The surface that this nanobody covered on its target, a bacterial ester cyclase, ran across several strands and the helices and loops beside them, mixing hydrophobic side chains with polar and charged ones. All structures and binding outcomes described here were computed, and none came from an assay.

Target sequence: MAESNEERVRSANDEIIGNGNLDVVDQIFSSDYVVHTGDKDYKGTQFVRRFVNQLRSAIPDIRVGEVEILMQKDDTITWQRTLSGTHQASMMGIPPSGKSVEWRDILVTRFDGEQIIEEWAVSDLAGQLLLKLPPA

Starting nanobody: QLQLVESGGGLVQAGGSLRLSCTASGSTVSHGWFRQGPGKEREFVAYIKVRSNTTYYADSVKGRFTISRDNAKNTLYLQMNSLKSEDTAVYYCAAIRSDGMYDPAVWGKGTRVTVSS

Folding the sequences together gives this model.
Amino acid sequence: MAESNEERVRSANDEIIGNGNLDVVDQIFSSDYVVHTGDKDYKGTQFVRRFVNQLRSAIPDIRVGEVEILMQKDDTITWQRTLSGTHQASMMGIPPSGKSVEWRDILVTRFDGEQIIEEWAVSDLAGQLLLKLPPA
Amino acid sequence: QLQLVESGGGLVQAGGSLRLSCTASGSTVSHGWFRQGPGKEREFVAYIKVRSNTTYYADSVKGRFTISRDNAKNTLYLQMNSLKSEDTAVYYCAAIRSDGMYDPAVWGKGTRVTVSS
């Protein structure tokens, strides 16, 4: 076994979010990828690229903090991460505050072989952005 | 499509009370109240998370303002007591979907509150 699912999650965070390496997205994510968030689904690796580009454009000094594995069973891993940076451009329709923000994401990630095919995601990002208004 | 409509603003004397309402069309969301006073930047007032009902308040309103939800009416409230002239502002409702990931925040048009001395 070259890499565990835990290692794949950590590597994806480092490469895609931390380093902005979008060249690996098709290796890490299935072309059939779907993520569930709230009552809405987002599909495909195009979505992953768009989201990461938006996130890094709005928070260009983004850092991946702690990545913690909470549970694993079969092809599914439940994990959380902390993220931080400075809100410098509009994100989610929220004007930039110019202030430091820190937030937590909780995800359930399902693999098909070595690729991520399905996720359920909860994020505190928008709430943290709103709490920092007014803009700096 | 999430849309927000604020109401309940008006003219009130210092020491008085008002209740603001924000009715959302759409899914259950995390909500907040924000305000913009004359010649000032928009500032945070109060926020409530949709699932935990955890509340947050700006220091300037703690103990005087109370945020609450009526899930049956999909309506967010701001009870404003002991109003001061510095509370004069346009009050805005803002909302995000429950997890805040990927969806843009939605803002209302605002409701005016004037506190006379």
């Amino acid at each position: 076994m070259a890499e565990s699912n835990e290692e794949r999650v950590r590597s994806a965070n480092d490469e895609i979010i931390g380093n902005g390496n979008l060249d690996v997205v098709d290796q890490i994510f299935s072309s059939d990828y779907v993520v569930h968030t709230g009552d809405k689904d987002y599909k495909g690796t195009q979505f992953v690229r768009r989201f990461v580009n938006q996130l890094r454009s709005a928070i260009p000094d983004i850092r991946v903090g702690e990545v913690e594995i909470l549970m694993q069973k079969d092809d599914t891993i439940t994990w959380q991460r902390t993220l931080s940076g400075t809100h410098q451009a509009s994100m989610m329709g929220i004007p930039p505050s110019g202030k430091s923000v820190e937030w937590r994401d909780i995800l359930v990630t399902r693999f098909d072989g070595e690729q991520i095919i399905e996720e359920w995601a909860v994020s505190d990002l928008a709430g943290q952005l709103l709490l920092k208004l007014p803009p700096a | 499509q999430l849309q927000l409509v604020e109401s309940g603003g008006g003219l009130v004397q210092a020491g008085g009370s008002l209740r603001l309402s924000c009715t959302a069309s759409g899914s259950t969301v995390s909500h907040g109240w924000f305000r913009q006073g004359p010649g000032k930047e928009r500032e945070f007032v109060a926020y409530i998370k949709v699932r935990s009902n955890t509340t947050y308040y700006a220091d300037s309103v703690k103990g005087r303002f109370t945020i609450s939800r009526d899930n049956a009416k999909n309506t967010l409230y701001l009870q404003m007591n002991s109003l001061k002239s510095e509370d004069t502002a346009v009050y805005y409702c803002a909302a995000i979907r429950s997890d805040g990931m990927y969806d843009p925040a939605v803002w209302g048009k605002g409701t005016r509150v004037t506190v006379s001395s």

Residues are numbered sequentially along each chain, not by an antibody scheme. Every mutation was in the binder, and each variant was built on and compared with the incumbent, the best design up to that point.

## Variant 1

The K49E and D99F variant gained greatly in predicted affinity and became the incumbent. The starting nanobody could not be placed reliably on the target, but this one could. Its F99, in CDR3, lay against target V122 and formed a backbone-to-backbone hydrogen bond with target S123, while E49, in CDR2, made no lasting contact. A ring plausibly suited the nonpolar valine better than an aspartate did, although the charge reversal at 49 may also have helped.

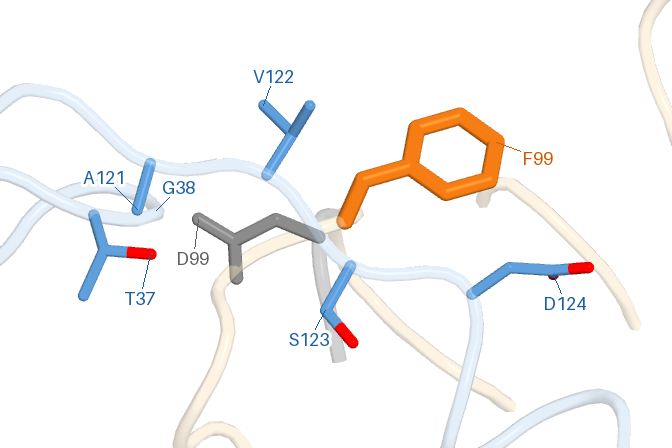
D99F is shown with the old side chain in gray, the new one in orange, and target residues, including V122 and S123, in blue. Only one of the repeated predictions is pictured each time, with dashes for its possible hydrogen bonds; a bond that most other predictions lack is treated as absent in the text.

## Variant 2

According to the structural model, R97W with G100A sharply decreased binding. In the incumbent, R97 formed a salt bridge with target D39, and G100 grazed target T37 and G38. The variant had no dependable binding position. Tryptophan cannot replace a charge pair, and alanine may have restricted the loop, so either could have been responsible.

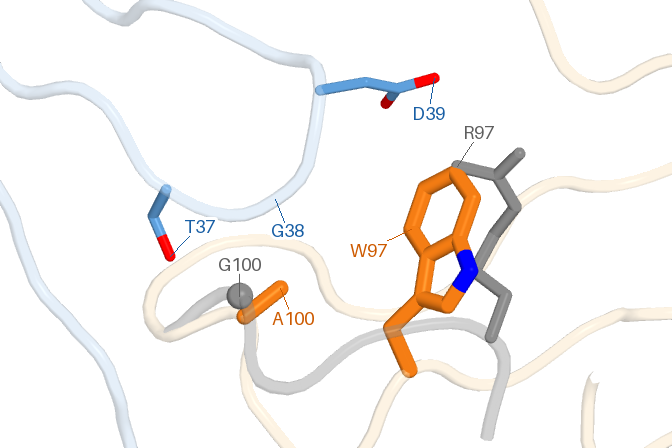
R97W and G100A are shown with target T37, G38 and D39.

## Variant 3

I96Y with M101V pushed predicted binding far downward. Binder I96 had rested on target A126 and L130, while M101 had made a backbone hydrogen bond to target T37 and nestled among target T37, D105, L107, A121 and S123. No reliable complex remained. Tyrosine may have been too bulky for the first site, or valine too short for the second.

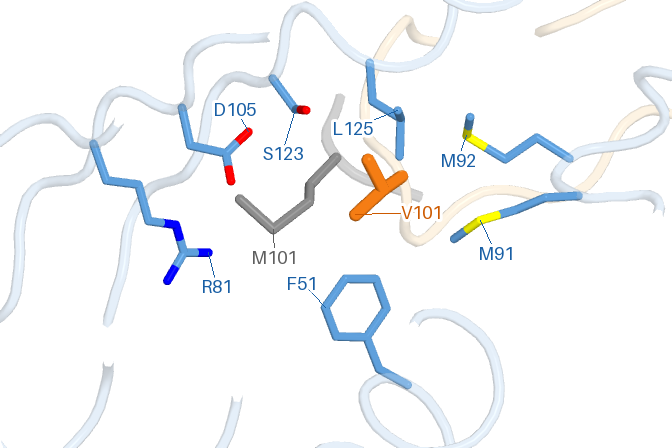
M101V is shown with target residues including F51, D105 and S123.

## Variant 4

For F99Y with Y102L, the affinity prediction was an improvement over the incumbent, and both mutations were carried forward. Y99 kept the contacts that F99 had made with target V122 and S123. Where Y102 had touched target T37, Y42, F47 and F51, the smaller L102 touched only the two phenylalanines, and binder M101 also stopped leaning on target T37. The lost contacts did not explain the gain, though leucine may have fitted the aromatic patch more comfortably.

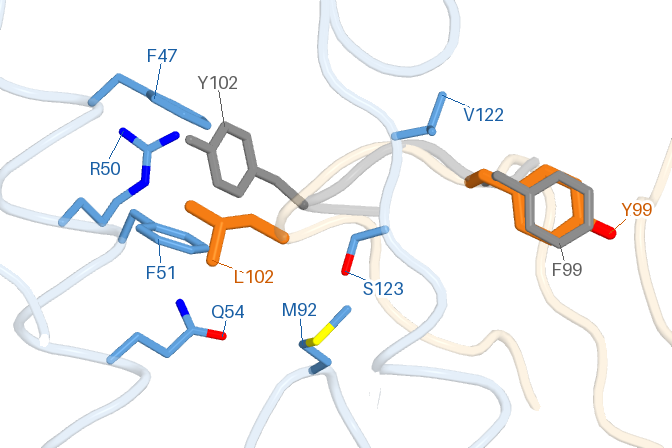
Y102L and F99Y are shown with target residues including F47, F51, V122 and S123.

## Variant 5

The G100Y and L102S variant lost much of its predicted affinity. G100 had sat lightly against target T37 and G38, and L102 against target F47 and F51, but the variant could not be placed with confidence. A tyrosine probably needed more room than the glycine had occupied, and serine offered little nonpolar surface to the phenylalanines.

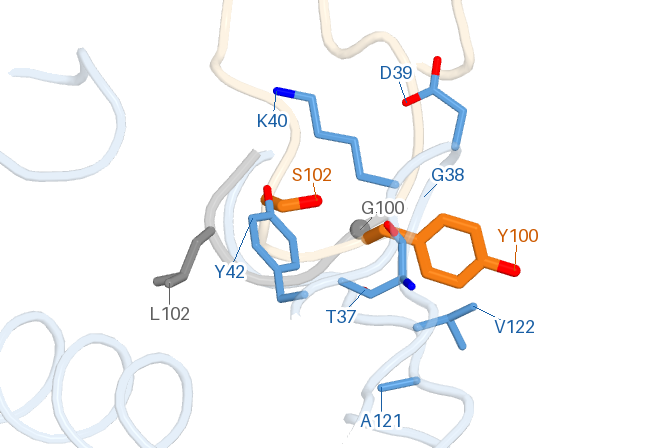
G100Y and L102S are laid onto the incumbent's pose, with target residues including T37, G38 and Y42.

## Variant 6

In the model, I96V with L102I greatly decreased binding. The incumbent's I96 had met target A126 and L130, and its L102 target F47 and F51, whereas the variant found no settled position. Both mutations preserved hydrophobic character, which suggested that shape mattered: valine is shorter than isoleucine, and isoleucine branches closer to the backbone than leucine.

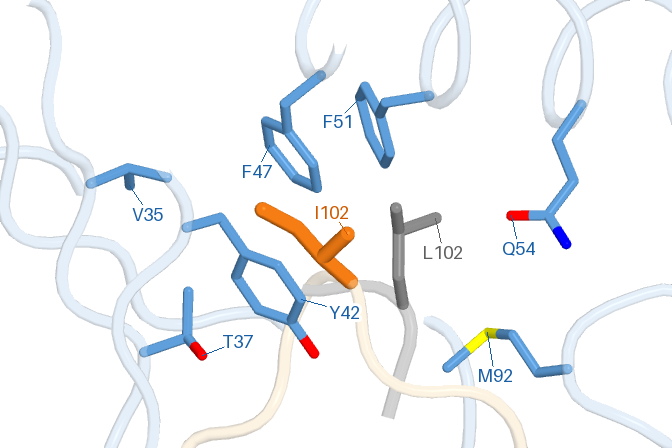
L102I is shown with target residues including Y42, F47 and F51.

## Variant 7

H31M with N53G pushed predicted binding upward, and this variant became the incumbent. Neither position, in CDR1 and CDR2 respectively, held a steady contact with the target before or after. Elsewhere, the binder's framework residue F44 gained a contact with target L133. The mutations may have adjusted how the nanobody sat, but the contacts gave no direct explanation.

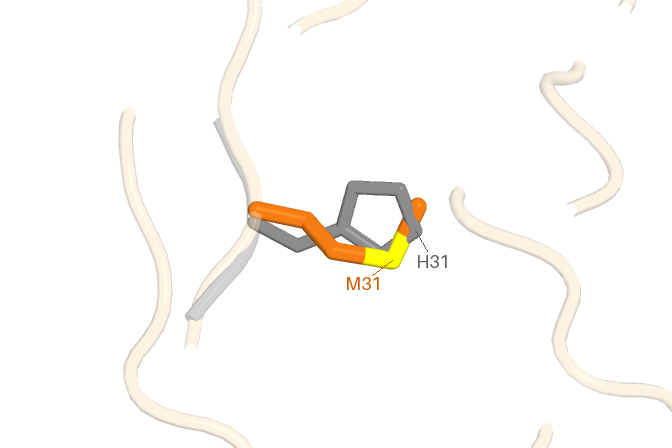
H31M is shown, with no target residue close enough to be drawn.

## Variant 8

For I96V with S98G, computed affinity declined from that of the incumbent. V96 still reached target A126 but lost target L130, as might be expected of a shorter side chain. G98 gave up the serine's faint contact with target G38 and D39, and may have loosened the loop. Binder Y99 gained packing against target S123, which apparently did not compensate.

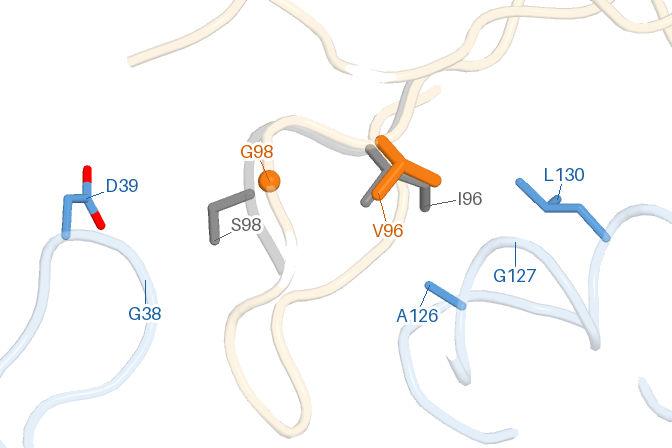
I96V and S98G are shown with target G38, D39, A126, G127 and L130.

## Variant 9

The G100S and L102N variant kept about the same predicted affinity, so the incumbent stayed. Like the glycine, S100 brushed target T37 and G38, and it also skimmed target M92 and S123. L102 had contacted target F47, F51 and Q54, whereas N102 lay against target F47 and Y42 and hydrogen-bonded to the latter. Binder D103 added its own hydrogen bond to target Y42 and packed against target K40. New polar contacts seemed to offset the lost hydrophobic ones.

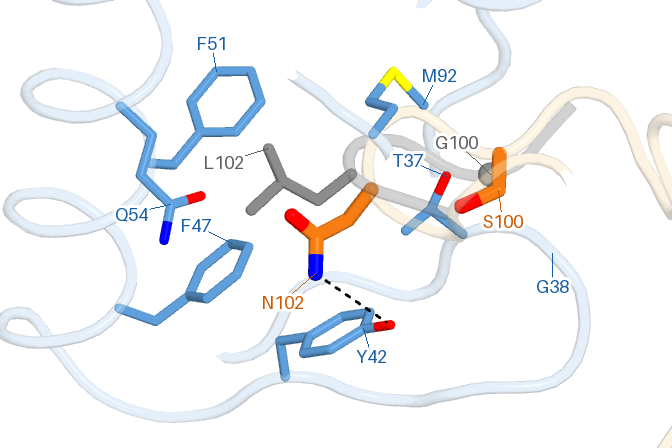
L102N and G100S are shown with target residues including T37, Y42 and F47.

## Variant 10

According to the model, G100H with L102S strongly decreased binding. H100 did more than the glycine had, hydrogen-bonding to the backbone of target T37, G38 and A121 and pressing on target T37 and V122. However, S102 exchanged the leucine's partners for target Y42 alone. Binder M101 gained target L125 but lost its hydrogen bond to target T37 and its contact with A121. The histidine's new bonds may thus have come at its neighbor's expense.

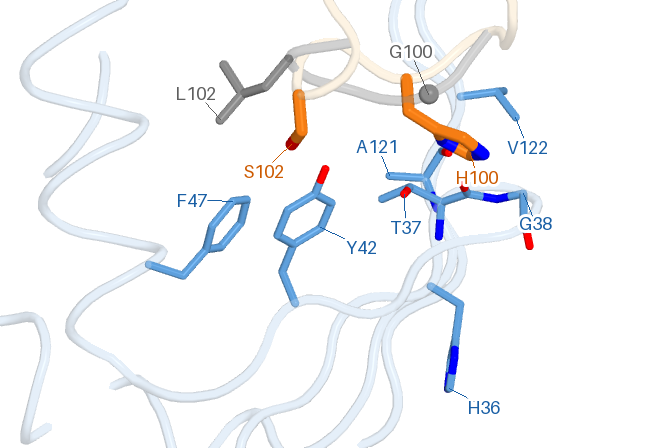
G100H and L102S are shown with target residues including T37, G38, Y42 and A121.

## Variant 11

S98Q with D103L drove predicted binding steeply downward. D103 had formed a salt bridge with target K40, despite lying near the like charge of target D39. The variant bound in a different arrangement, with L103 on target L131 and Q98 lacking the serine's light touch on target G38 and D39. Losing the charge pair may have helped dislodge the loop.

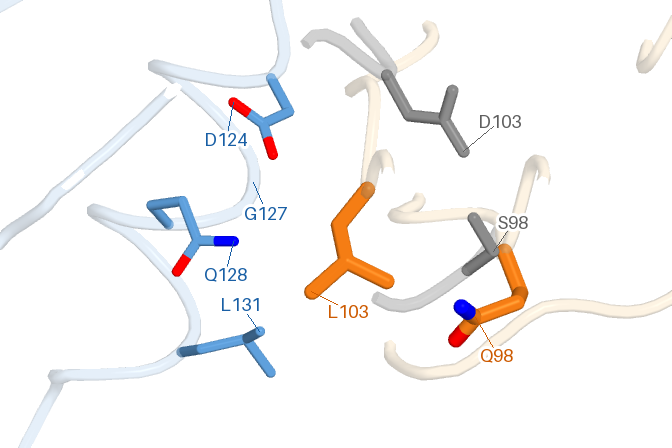
D103L and S98Q are shown with the old binder laid onto the new pose, beside target D124, G127, Q128 and L131.

## Variant 12

For Y47F with I96F, the prediction was a large decline from the incumbent. Binder Y47, at the edge of CDR2, had lain on target L130 and L131, and I96 on A126 and L130 of the same target helix. The variant gave no trustworthy complex. A ring at 96 may have crowded that helix, consistent with variant 3, although the lost hydroxyl at 47 could also have mattered.

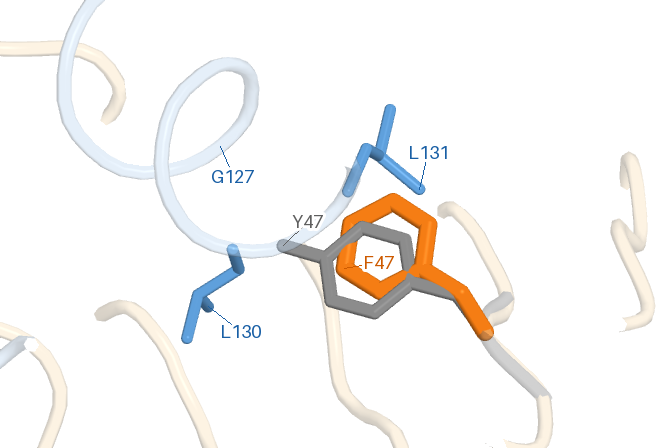
Y47F is laid onto the incumbent's pose, with target G127, L130 and L131.

## Variant 13

The R97L and A105R variant lost heavily in predicted affinity. R97 had paired with target D39, while A105 had shared a backbone hydrogen bond with target M92 and touched target I94. The variant's placement was uncertain. Leucine removed the charge needed for the salt bridge, and a long, charged arginine was probably a poor match for the alanine's nonpolar contact.

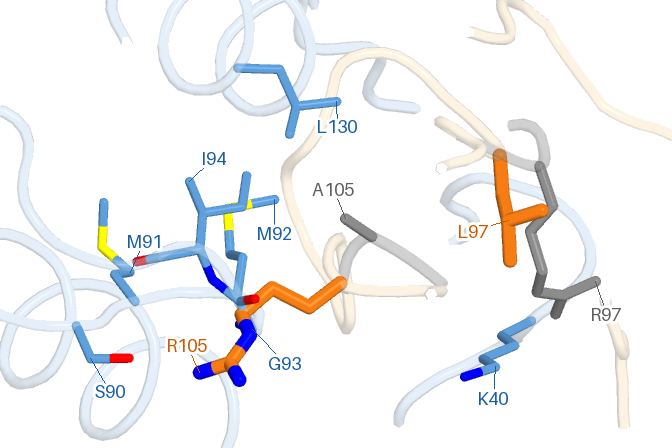
A105R and R97L are laid onto the incumbent's pose, with target residues including K40, M92 and I94.

## Variant 14

In the structural model, Y47A with Y99E severely decreased binding. Binder Y47 had covered target L130 and L131, and Y99 had engaged target V122 and S123. No convincing binding position emerged without them. Alanine lacked the ring's reach, and glutamate returned an acid to position 99, as in the starting design, where it probably suited the neighboring valine poorly.

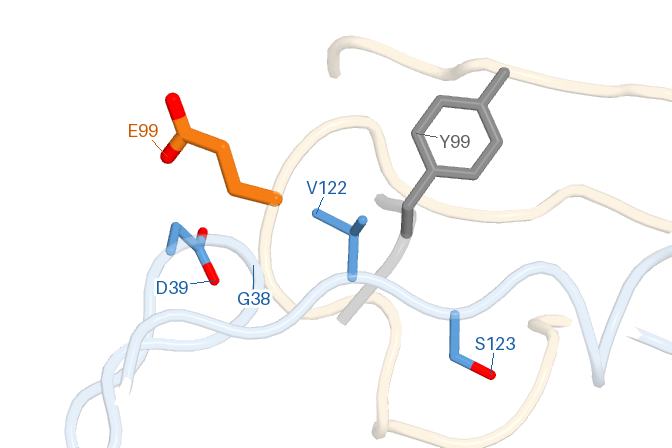
Y99E is laid onto the incumbent's pose, with target G38, D39, V122 and S123.

## Variant 15

R97H with M101K sent predicted binding far downward. The nanobody adopted a different position, in which H97 had no stable contact to replace the salt bridge with target D39. M101 had been hydrogen-bonded to target T37 and tucked among target F51, D105, L107 and A121, but K101 lay near the like charge of target R104. Although similar to methionine in length, lysine would probably have been costly to bury in that largely nonpolar pocket.

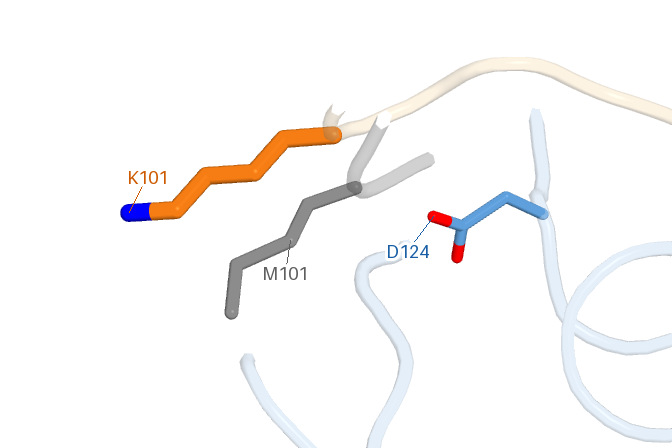
M101K is shown with the old binder laid onto the new pose, beside target D124.

## Variant 16

For R97K with M101G, computed affinity fell far below that of the incumbent. R97 had held target D39 and M101 had filled its pocket, whereas the variant could not be positioned reliably. Lysine preserved the charge, which cast suspicion on the emptied pocket, but it also lacks arginine's hydrogen-bonding geometry, and the two effects were not separated.

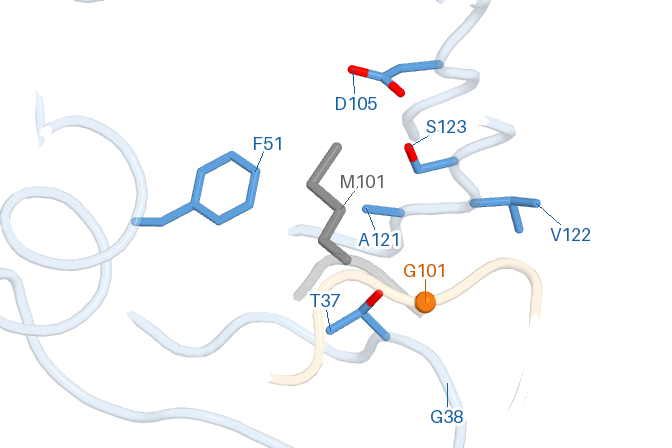
M101G is shown with target residues including T37, F51, D105 and A121.

## Variant 17

The Y47A and A105I variant suffered a large loss of predicted affinity. I105 retained the alanine's backbone bond with target M92 and its contact with target I94, and added target G93 and L130. A47, however, no longer reached target L130 and L131. The missing tyrosine seemed the likelier cause, although a cost from the bulkier isoleucine could not be excluded.

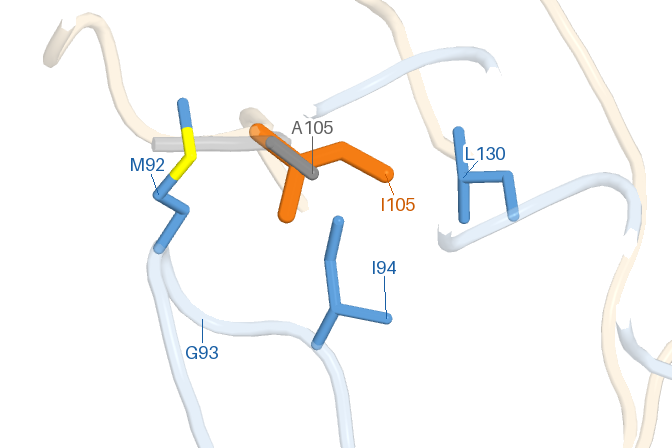
A105I is shown with target M92, G93, I94 and L130.

## The final design

Variant 7 ranked best overall, far above the start in predicted binding. It differed from the starting nanobody by H31M, K49E, N53G, D99Y and Y102L.

Final sequence: QLQLVESGGGLVQAGGSLRLSCTASGSTVSMGWFRQGPGKEREFVAYIEVRSGTTYYADSVKGRFTISRDNAKNTLYLQMNSLKSEDTAVYYCAAIRSYGMLDPAVWGKGTRVTVSS

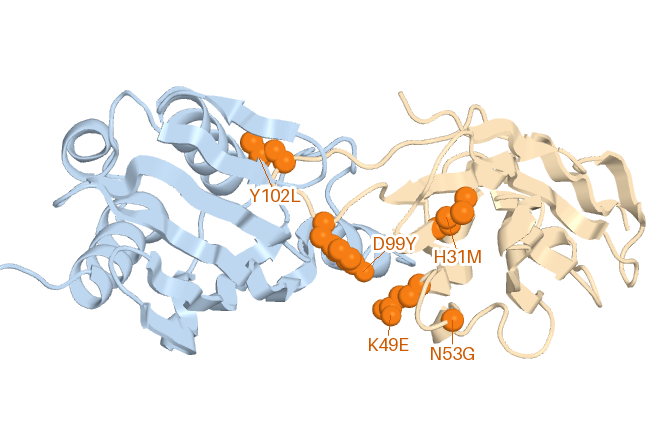
The whole final complex is shown with the target in pale blue, the binder in pale orange, and the side chains that differ from the start as orange spheres.

The predictions favored an interface carried mainly by CDR3, although mutations always came in pairs, so preferences at single positions remain inferences. On the target's strands, they favored an aromatic residue at binder position 99, against target V122, and methionine at 101, in the pocket lined by target F51, L107 and A121. Binder position 100 did best when small. Leucine at 102 suited target F47 and F51, while asparagine, bonded to target Y42, did about as well alongside serine at 100. Binder R97 and D103 supplied complementary charges for target D39 and K40.

The target's stretch from A126 to L133 called for hydrophobic and aromatic cover, provided by binder I96 together with F34, F44, Y47, Y56 and W107. Binder P104, A105 and W107 held the target loop from M92 to I94.

The predictions argued against an acid at binder position 99, bulk at 100, a shortened or charged residue at 101, serine or isoleucine at 102, and arginine at 105. They also disfavored every variant that replaced binder Y47, I96, R97 or D103, even where the exchange looked conservative.